# Reading an antibody interface on a rotifer ZP domain-containing protein

The starting design was an antibody Fv, with heavy and light variable domains, modelled against a ZP domain-containing protein from Didymodactylos carnosus. The target sequence may represent just one domain of that protein.

Target: MAYLTTILILFFTIWVRSEVSSASSVSCKTGTITFHYNPGLTYSTRRTITFGVHAVFKNCQVGATKEDVTISFPEIILEDSVCGAAQTSNYQAVIKYSSSKKTSGVFLQPHSTSSKIVLSGTIQTGVYVNEKVTLNFNKKTTNKKGSCQSDGGLTQENAQATLTVG

Starting design: VH: QVQLVESGGGLVQPGGSLRLSCAASGLTIGDRSMNWVRQAPGKGLEWVSVIKLFGYTYYADSVKGRFTISRHNSKNTLYLEMNSLRPEDTAVYYCARLVSGLKPGLAVWGQGTTVTVSS VL: DIQLTQSPSSLSASVGDRVTITCQASQDVFSYLNWYQQKPGKAPKLLIYDATSLETGVPSRFSASGSGTDFTFTISSLQPEDIATYYCQHTFFGPAWETTFGGGTKVEIK

A model of the two together, with the target as the first chain:
Amino acid sequence: MAYLTTILILFFTIWVRSEVSSASSVSCKTGTITFHYNPGLTYSTRRTITFGVHAVFKNCQVGATKEDVTISFPEIILEDSVCGAAQTSNYQAVIKYSSSKKTSGVFLQPHSTSSKIVLSGTIQTGVYVNEKVTLNFNKKTTNKKGSCQSDGGLTQENAQATLTVG
Amino acid sequence: QVQLVESGGGLVQPGGSLRLSCAASGLTIGDRSMNWVRQAPGKGLEWVSVIKLFGYTYYADSVKGRFTISRHNSKNTLYLEMNSLRPEDTAVYYCARLVSGLKPGLAVWGQGTTVTVSS
Amino acid sequence: DIQLTQSPSSLSASVGDRVTITCQASQDVFSYLNWYQQKPGKAPKLLIYDATSLETGVPSRFSASGSGTDFTFTISSLQPEDIATYYCQHTFFGPAWETTFGGGTKVEIK
Repeated sequence: MAYLTTILILFFTIWVRSEVSSASSVSCKTGTITFHYNPGLTYSTRRTITFGVHAVFKNCQVGATKEDVTISFPEIILEDSVCGAAQTSNYQAVIKYSSSKKTSGVFLQPHSTSSKIVLSGTIQTGVYVNEKVTLNFNKKTTNKKGSCQSDGGLTQENAQATLTVG
Repeated sequence: QVQLVESGGGLVQPGGSLRLSCAASGLTIGDRSMNWVRQAPGKGLEWVSVIKLFGYTYYADSVKGRFTISRHNSKNTLYLEMNSLRPEDTAVYYCARLVSGLKPGLAVWGQGTTVTVSS
Repeated sequence: DIQLTQSPSSLSASVGDRVTITCQASQDVFSYLNWYQQKPGKAPKLLIYDATSLETGVPSRFSASGSGTDFTFTISSLQPEDIATYYCQHTFFGPAWETTFGGGTKVEIK
């Protein structure tokens, strides 16, 4: 009696773990997210700006293959914008898989940790519908164009990013 | 006085090329996404291409690989370079400007320029 | 690939009539739907954005409702200057931010 019950539990546990361990549909370990501002952001002058975001990931694992992945976001008009202001809106994003030419559509919501911003959501349309998307990028940015202290303002900056679907 | 004016349309043989221009006045083309939309004679509207504010470009499948959207900020002009033209590319071509970033609509349109592709 | 089906393809109505046009999306597009008017020989004009919002300067006889897959455009009292073809357009997730127009509805005065 006890051995049969134990054996059934072990087989079920092994079965479930094996299926879960193969779950990721997309894994991108290396990427860059780019933020665009027009006109540029300043610390001192509040501006109505157009805000753009684009991400590029090289050599992602997509199913059984490797391909490049990009994420496009709508350009948004933001009023009363300054450097250092947090963004708390939902983002409509399109994930494009370069080799297959397929896409996924997702609403991404931002969350913050001490060192990273996490954009997450569930795919709504295209490939991988109902799978979870996680896009991470560093709060510390690089490759800045312009400056928050200048009259022209900060117009562009980059961050290191990773992407997971599934 | 916001205005978009298309030019460069005309008659071309199949396999030929044309470059359309869209000159802007009263607005800066580098400040918003710019679109090309076409309408074949007696048909509906068909989106062709977009160049987004920050330079990213996208195309309808029907023109991908044959058409190139670009802009020249110092000339305040949007372009559509059309290669390997086909009879089904015959249409009035409009340039149009996106105004809203969150839920976009094409709020500013040019008057259109006619492209006819026939032998 | 999200398809938009407009109904009817054409209609005739008298001045003062209420006119209703529908647009059905093949998938949920939430509120990412716009309406345009195109008068004969003219460029399209944006009337409605975000499913229900009137663009600046658009007369109040124009209205729109709906979300998800089923959208309705209404002219409460048709005027002679409303002779046009009306198009819906979605801007919801597509390949590379492509937008798609419906097939159009031609509105004529009886």

Every structure and outcome here was predicted by computer, and none was tested at the bench. Numbering runs sequentially along each chain rather than following an antibody scheme. Antibody residues are marked heavy or light, and all others belong to the target.

The Fv sat mostly on the target's strands. In CDR-H2, heavy F54 lay against H36, Y37, N38, T50, G52 and the loop residue E75, while heavy Y56 hydrogen-bonded to H36 and leaned on H54. Heavy S33, K52 and L53 also met E75. In CDR-H3, heavy L102 rested on I76.

The light chain brought a cluster of aromatic rings. Light F30, Y32, F92 and F93 gathered around F107, with light F93 reaching across Q92, A93, G105, V106, Q124 and T125. Light W97 covered S72 and V94.

## 1. Heavy G30->Y

Heavy G30->Y scored about level with the starting design, which was kept. The glycine, in CDR-H1, had only brushed N38, and the tyrosine found no lasting partner. A large ring apparently gained nothing this far out on the rim.

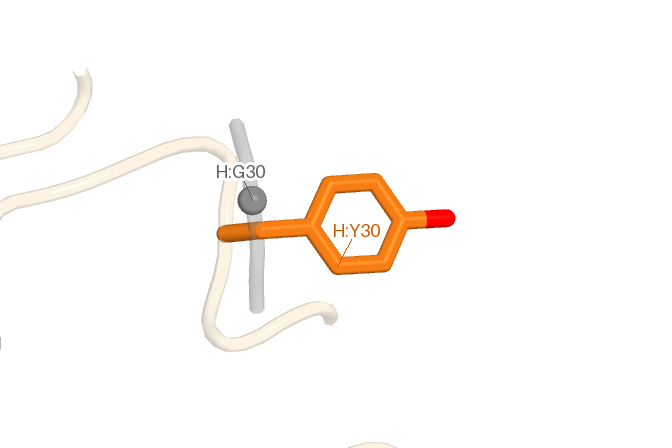
Heavy G30->Y, with no target residue near enough to draw; close-ups show the old side chain in gray, the new one in orange and target residues in blue. Throughout, dashed lines are the polar contacts of just the one model drawn; only those that persist from model to model count as bonds in the text.

## 2. Heavy L53->Y and heavy S100->I

With heavy L53->Y and heavy S100->I, the design scored below the start and was dropped. The leucine had rested on T50. The tyrosine reached further, adding H36 and N38 and hydrogen-bonding to the H36 backbone, but neighboring heavy F54 lost Y37, N38 and its backbone bond to E75. The two rings may have competed for one surface. In CDR-H3, the isoleucine merely traded a glancing contact with I77 for others with P74 and E75.

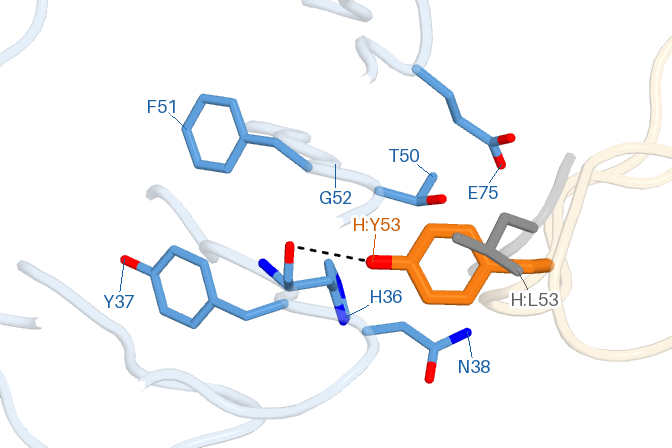
Heavy L53->Y beside target H36, N38, T50 and E75.

## 3. Heavy G101->W

Heavy G101->W scored far below the start. This CDR-H3 glycine had skimmed P74, E75 and I76, and with tryptophan the complex could no longer be placed reliably. Glycine allows close approach and unusual backbone angles, and the bulky indole may have prevented either.

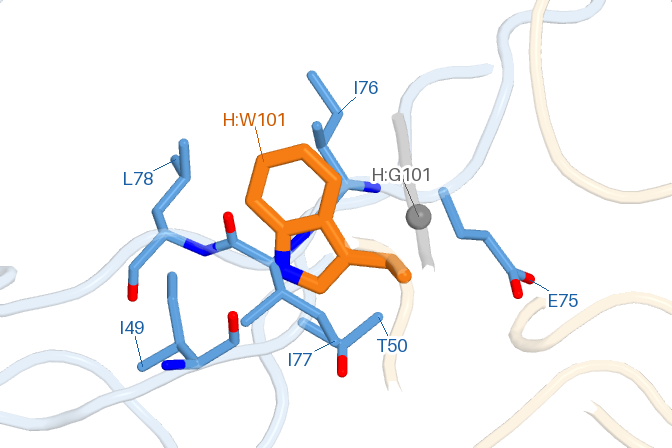
Heavy G101->W laid onto the earlier design's pose, near target E75, I76 and I77.

## 4. Heavy Y56->H and heavy S100->F

The pair heavy Y56->H and heavy S100->F fell far below the start. The tyrosine had spanned H36 and H54, the serine had just grazed I77, and the variant had no dependable arrangement on the target. Histidine's shorter reach or phenylalanine's bulk could have been responsible.

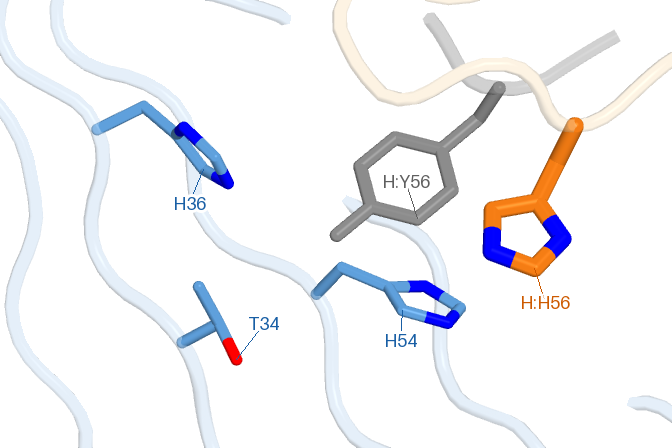
Heavy Y56->H with target T34, H36 and H54.

## 5. Light Y32->R and light F93->I

Light Y32->R together with light F93->I also scored far below the start, and the binding arrangement became uncertain. Both replacements took rings away from Q92 and F107, substituting a flexible, charged chain in CDR-L1 and a shorter, branched one in CDR-L3. That patch plausibly suited flat aromatic faces, though the two effects could not be separated.

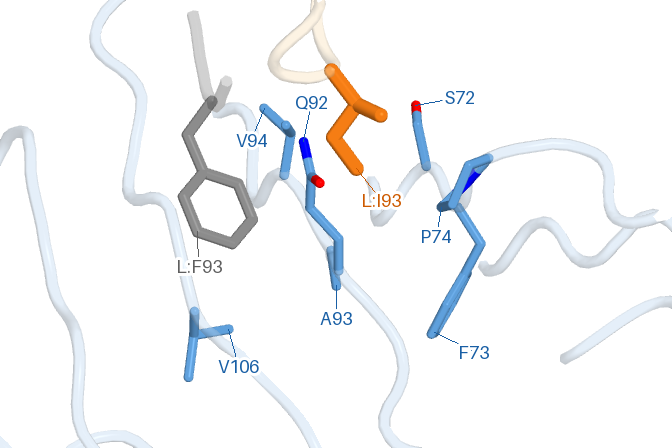
Light F93->I laid onto the earlier design's pose, near target Q92, A93, V94 and V106.

## 6. Heavy F54->I and heavy V99->I

A design carrying heavy F54->I and heavy V99->I landed far below the start. No trustworthy complex emerged. The phenylalanine had covered a broad area from H36 to E75, whereas the CDR-H3 valine had hardly reached I77. Losing the ring was the likelier cause, but it was not tested alone.

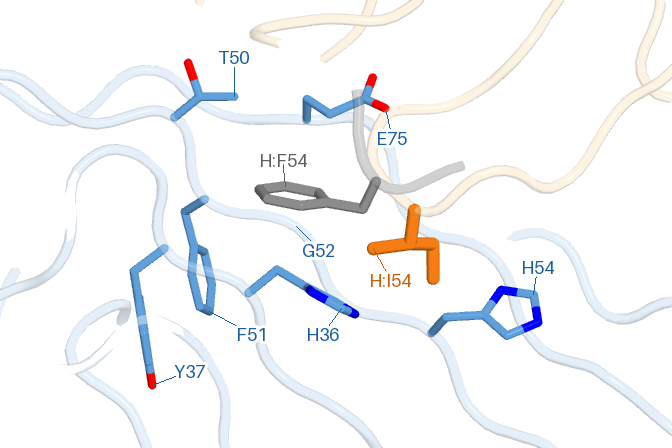
Heavy F54->I among target H36, Y37, T50, G52 and E75.

## 7. Heavy F54->W

Heavy F54->W scored on a par with the start and was not adopted. Tryptophan kept most of phenylalanine's partners and added F51, while giving up N38 and the backbone bond to E75. Light A96 also met V94. The site evidently had room for a larger ring, with gains and losses seeming to cancel.

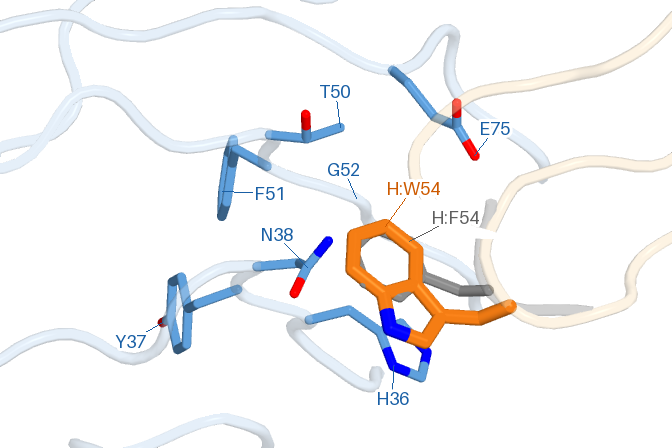
Heavy F54->W against target H36, Y37, T50, F51, G52 and E75.

## 8. Heavy Y56->F and heavy L102->I

Combining heavy Y56->F with heavy L102->I put the score far below the start. Both changes looked mild, yet the model could not settle on a pose. Phenylalanine lacks the hydroxyl that probably bonded to H36, and isoleucine moves the branch nearer the backbone than in the leucine that had rested on I76. Either could have mattered.

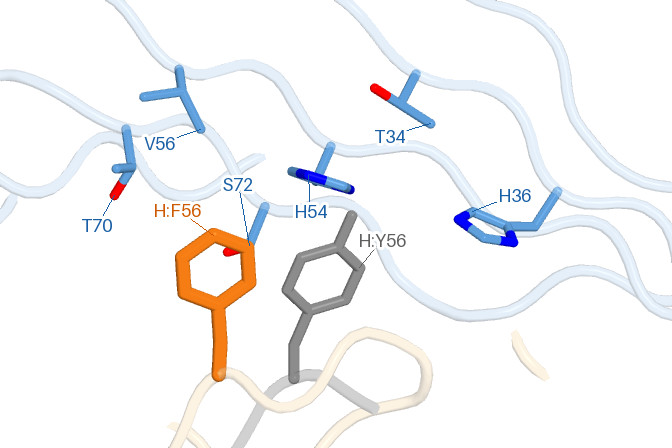
Heavy Y56->F near target H36, H54 and S72.

## 9. Heavy K52->R and heavy F54->Y

Heavy K52->R and heavy F54->Y together scored far below the start. The lysine had bonded to the F73 backbone and lain along E75, next to the phenylalanine's patch, and the variant left no reliable interface to inspect. Arginine kept the charge but enlarged the tip, while tyrosine added a hydroxyl that would be costly if buried without a partner.

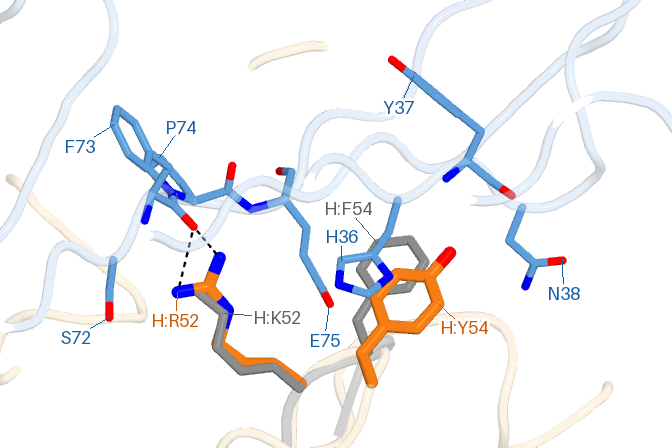
Heavy F54->Y and heavy K52->R around target H36, N38, F73 and E75.

## 10. Heavy L102->N

Heavy L102->N scored far above the start and became the best design so far. Asparagine kept leucine's contact with I76 and added a hydrogen bond to the I77 backbone, while heavy S100 settled against I77.

A strand's exposed backbone offers polar partners even where its side chains are hydrophobic. The amide could use one, as neither leucine nor isoleucine could, and this probably helped anchor CDR-H3.

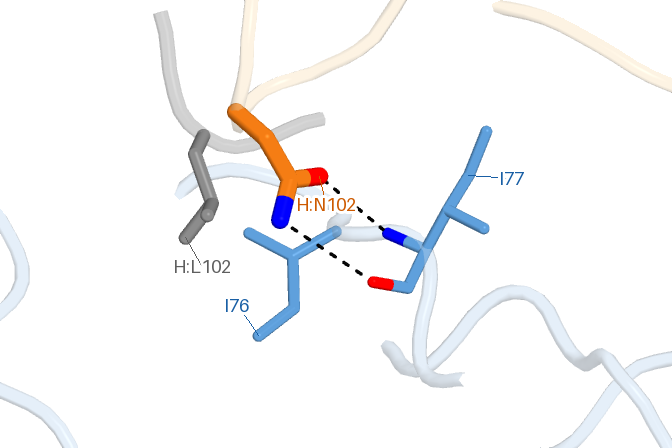
Heavy L102->N beside target I76 and I77.

## 11. Heavy V99->F and light F93->N

Adding heavy V99->F and light F93->N sent the score far below that of design 10. The new heavy ring made no stable contact, losing even valine's slight touch on I77. The light asparagine only grazed V94, where phenylalanine had covered a wide patch and made a backbone bond to Q92.

Light F30 and F92 picked up some of the vacated surface, but heavy S100 left I77 and the backbone bond between heavy G101 and E75 disappeared. Loss of the light ring was a plausible cause, though the heavy replacement may have contributed.

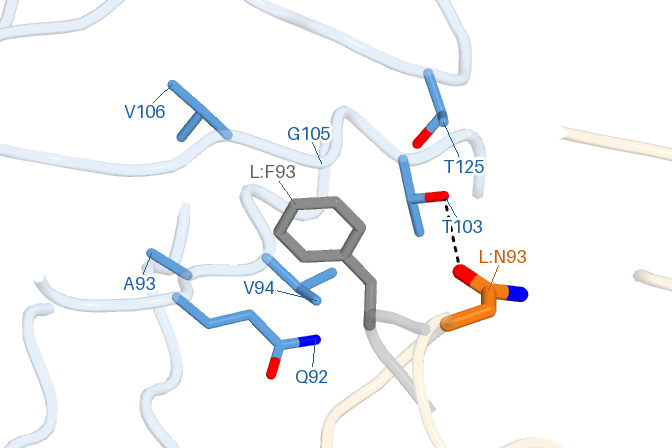
Light F93->N with target Q92, A93, V94, G105, V106 and T125.

## 12. Light Y32->P

On its own, light Y32->P scored far below the best design so far. Proline held neither of tyrosine's contacts, with Q92 and F107. Light Q27 lost its hydrogen bond to T125, and the heavy S100 and G101 contacts again vanished. This single replacement showed that the position mattered, whether through the missing ring or proline's constraint on the loop.

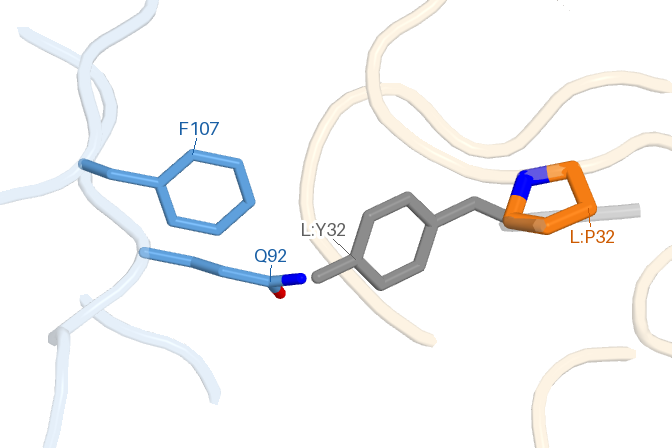
Light Y32->P facing target Q92 and F107.

## 13. Heavy R32->K and light F92->W

Heavy R32->K with light F92->W scored much the same as design 10, which stayed in place. The CDR-H1 arginine by then only skirted T50 and I77, and lysine held on to neither. Tryptophan kept F107 and T125, spread onto Q92, G105 and V106, and made hydrogen bonds with Q92 and T125. However, light F93 let go of Q92 and light Q27 lost T125, so the larger ring seemed mainly to take over its neighbors' work.

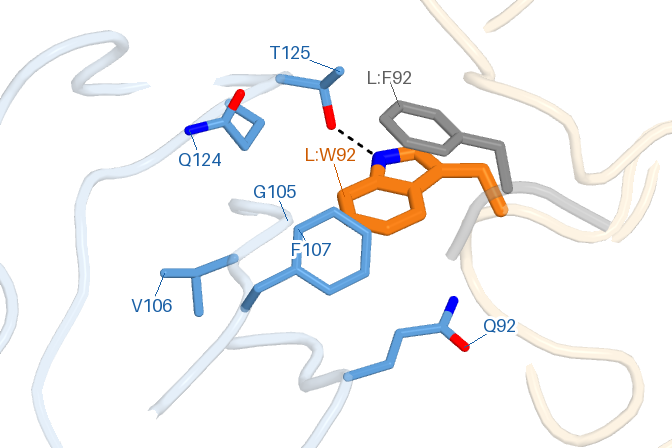
Light F92->W against target Q92, G105, V106, F107 and T125.

## 14. Heavy Y56->L and light Y32->R

The replacements heavy Y56->L and light Y32->R scored far below the best design so far. One removed the ring and hydrogen bond at H36, the other the ring at Q92 and F107, and the resulting pose was too uncertain to read. Each chain had lost a tyrosine, so neither loss could be singled out.

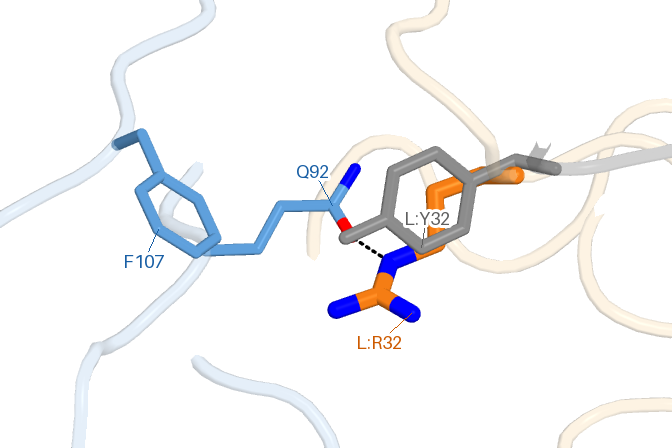
Light Y32->R near target Q92 and F107.

## 15. Light A96->P and light W97->V

Light A96->P and light W97->V scored above design 10, and both were carried forward. In CDR-L3, proline came to rest on S72, where alanine had lacked a regular partner. Valine did not keep tryptophan's hold on V94. Proline may have steadied the loop, or the smaller valine may have eased its fit, but the contacts did not establish which.

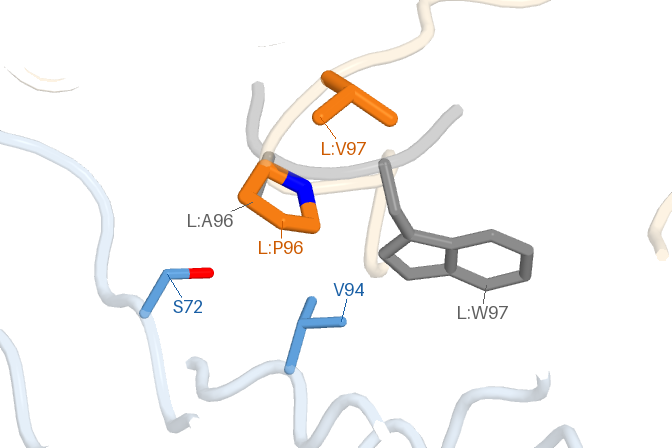
Light W97->V and light A96->P near target S72 and V94, with the old binder laid onto the new pose.

## 16. Heavy K52->R

Heavy K52->R scored roughly even with design 15, so lysine was retained. Arginine made the same contacts with E75 and the F73 backbone, and heavy Y58 regained a hydrogen bond to S72. Either long, positive side chain appeared to suit this spot beside a glutamate. That made heavy F54->Y the stronger suspect in design 9, although the background had since changed.

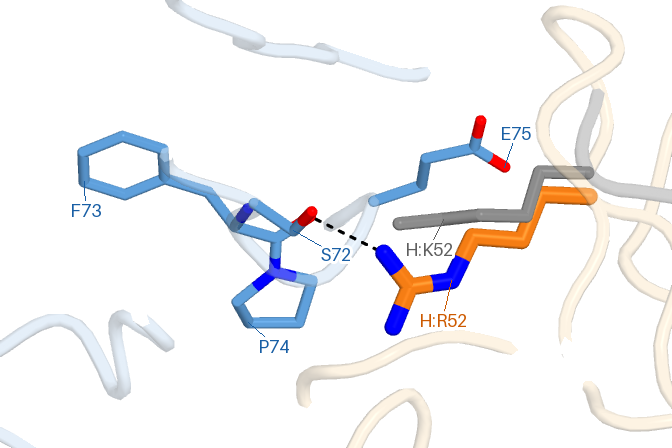
Heavy K52->R beside target S72, F73 and E75.

## 17. Heavy L53->V and light Q27->N

With heavy L53->V and light Q27->N, the score rose above that of design 15, and both were kept. Valine retained T50 and the backbone bond to E75, gave up N38, and lay against E75 as well. The shorter asparagine in CDR-L1 lost glutamine's hydrogen bond to T125. A compact residue may have fitted better beside heavy F54, consistent with the apparent crowding in design 2, but neither replacement was tried alone.

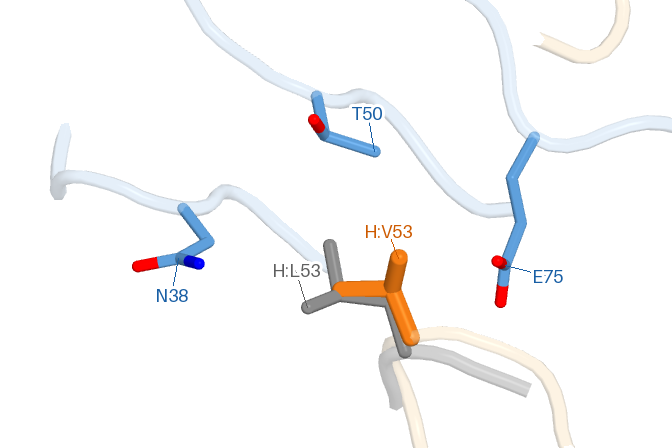
Heavy L53->V with target N38, T50 and E75.

## The resulting design

Design 17 was the best overall and scored far above the start, with a confidently predicted interface. It carried heavy L53->V and L102->N, and light Q27->N, A96->P and W97->V. In this model, light P96 touched S72 and V94, and light V97 reached V94 and T103.

Final design: VH: QVQLVESGGGLVQPGGSLRLSCAASGLTIGDRSMNWVRQAPGKGLEWVSVIKVFGYTYYADSVKGRFTISRHNSKNTLYLEMNSLRPEDTAVYYCARLVSGNKPGLAVWGQGTTVTVSS VL: DIQLTQSPSSLSASVGDRVTITCQASNDVFSYLNWYQQKPGKAPKLLIYDATSLETGVPSRFSASGSGTDFTFTISSLQPEDIATYYCQHTFFGPPVETTFGGGTKVEIK

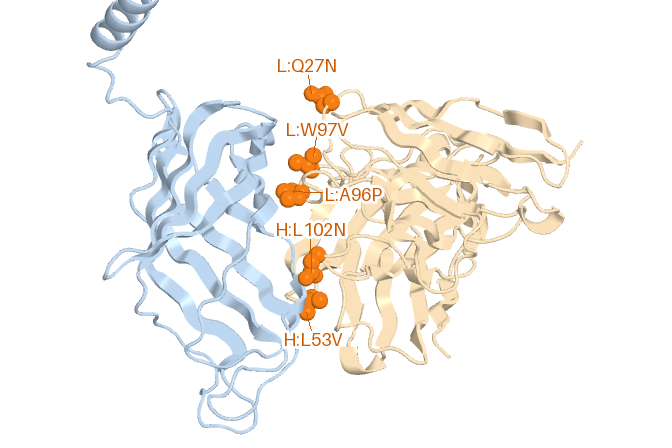
The whole final complex, with the target in pale blue, the binder in pale orange and side chains that differ from the start as orange spheres.

## What this target wants from a binder

The predictions favored two aromatic patches with polar anchoring between them. On the heavy side, that meant phenylalanine or tryptophan at heavy 54, over H36, T50 and G52, and tyrosine at heavy 56 to bond with H36. On the light side, it meant keeping light Y32 and F93 at Q92 and F107, with room for phenylalanine or tryptophan at light 92. The evidence for heavy Y56 and light F93 came only from paired replacements.

Along F73 to I77, the models favored hydrogen bonds to the target's backbone: lysine or arginine at heavy 52, glycine at heavy 101 lying close to E75, and above all asparagine at heavy 102, the only single replacement that improved a design. Valine at heavy 53 and proline and valine at light 96 and 97 were also favored, each as part of a pair.

The predictions argued against bulk at heavy 101, proline at light 32 and stripping rings from either patch. Larger side chains at heavy 53, 99 and 100 appeared only in paired designs that scored lower. Extra contacts seemed to bring little when they came at a neighbor's expense.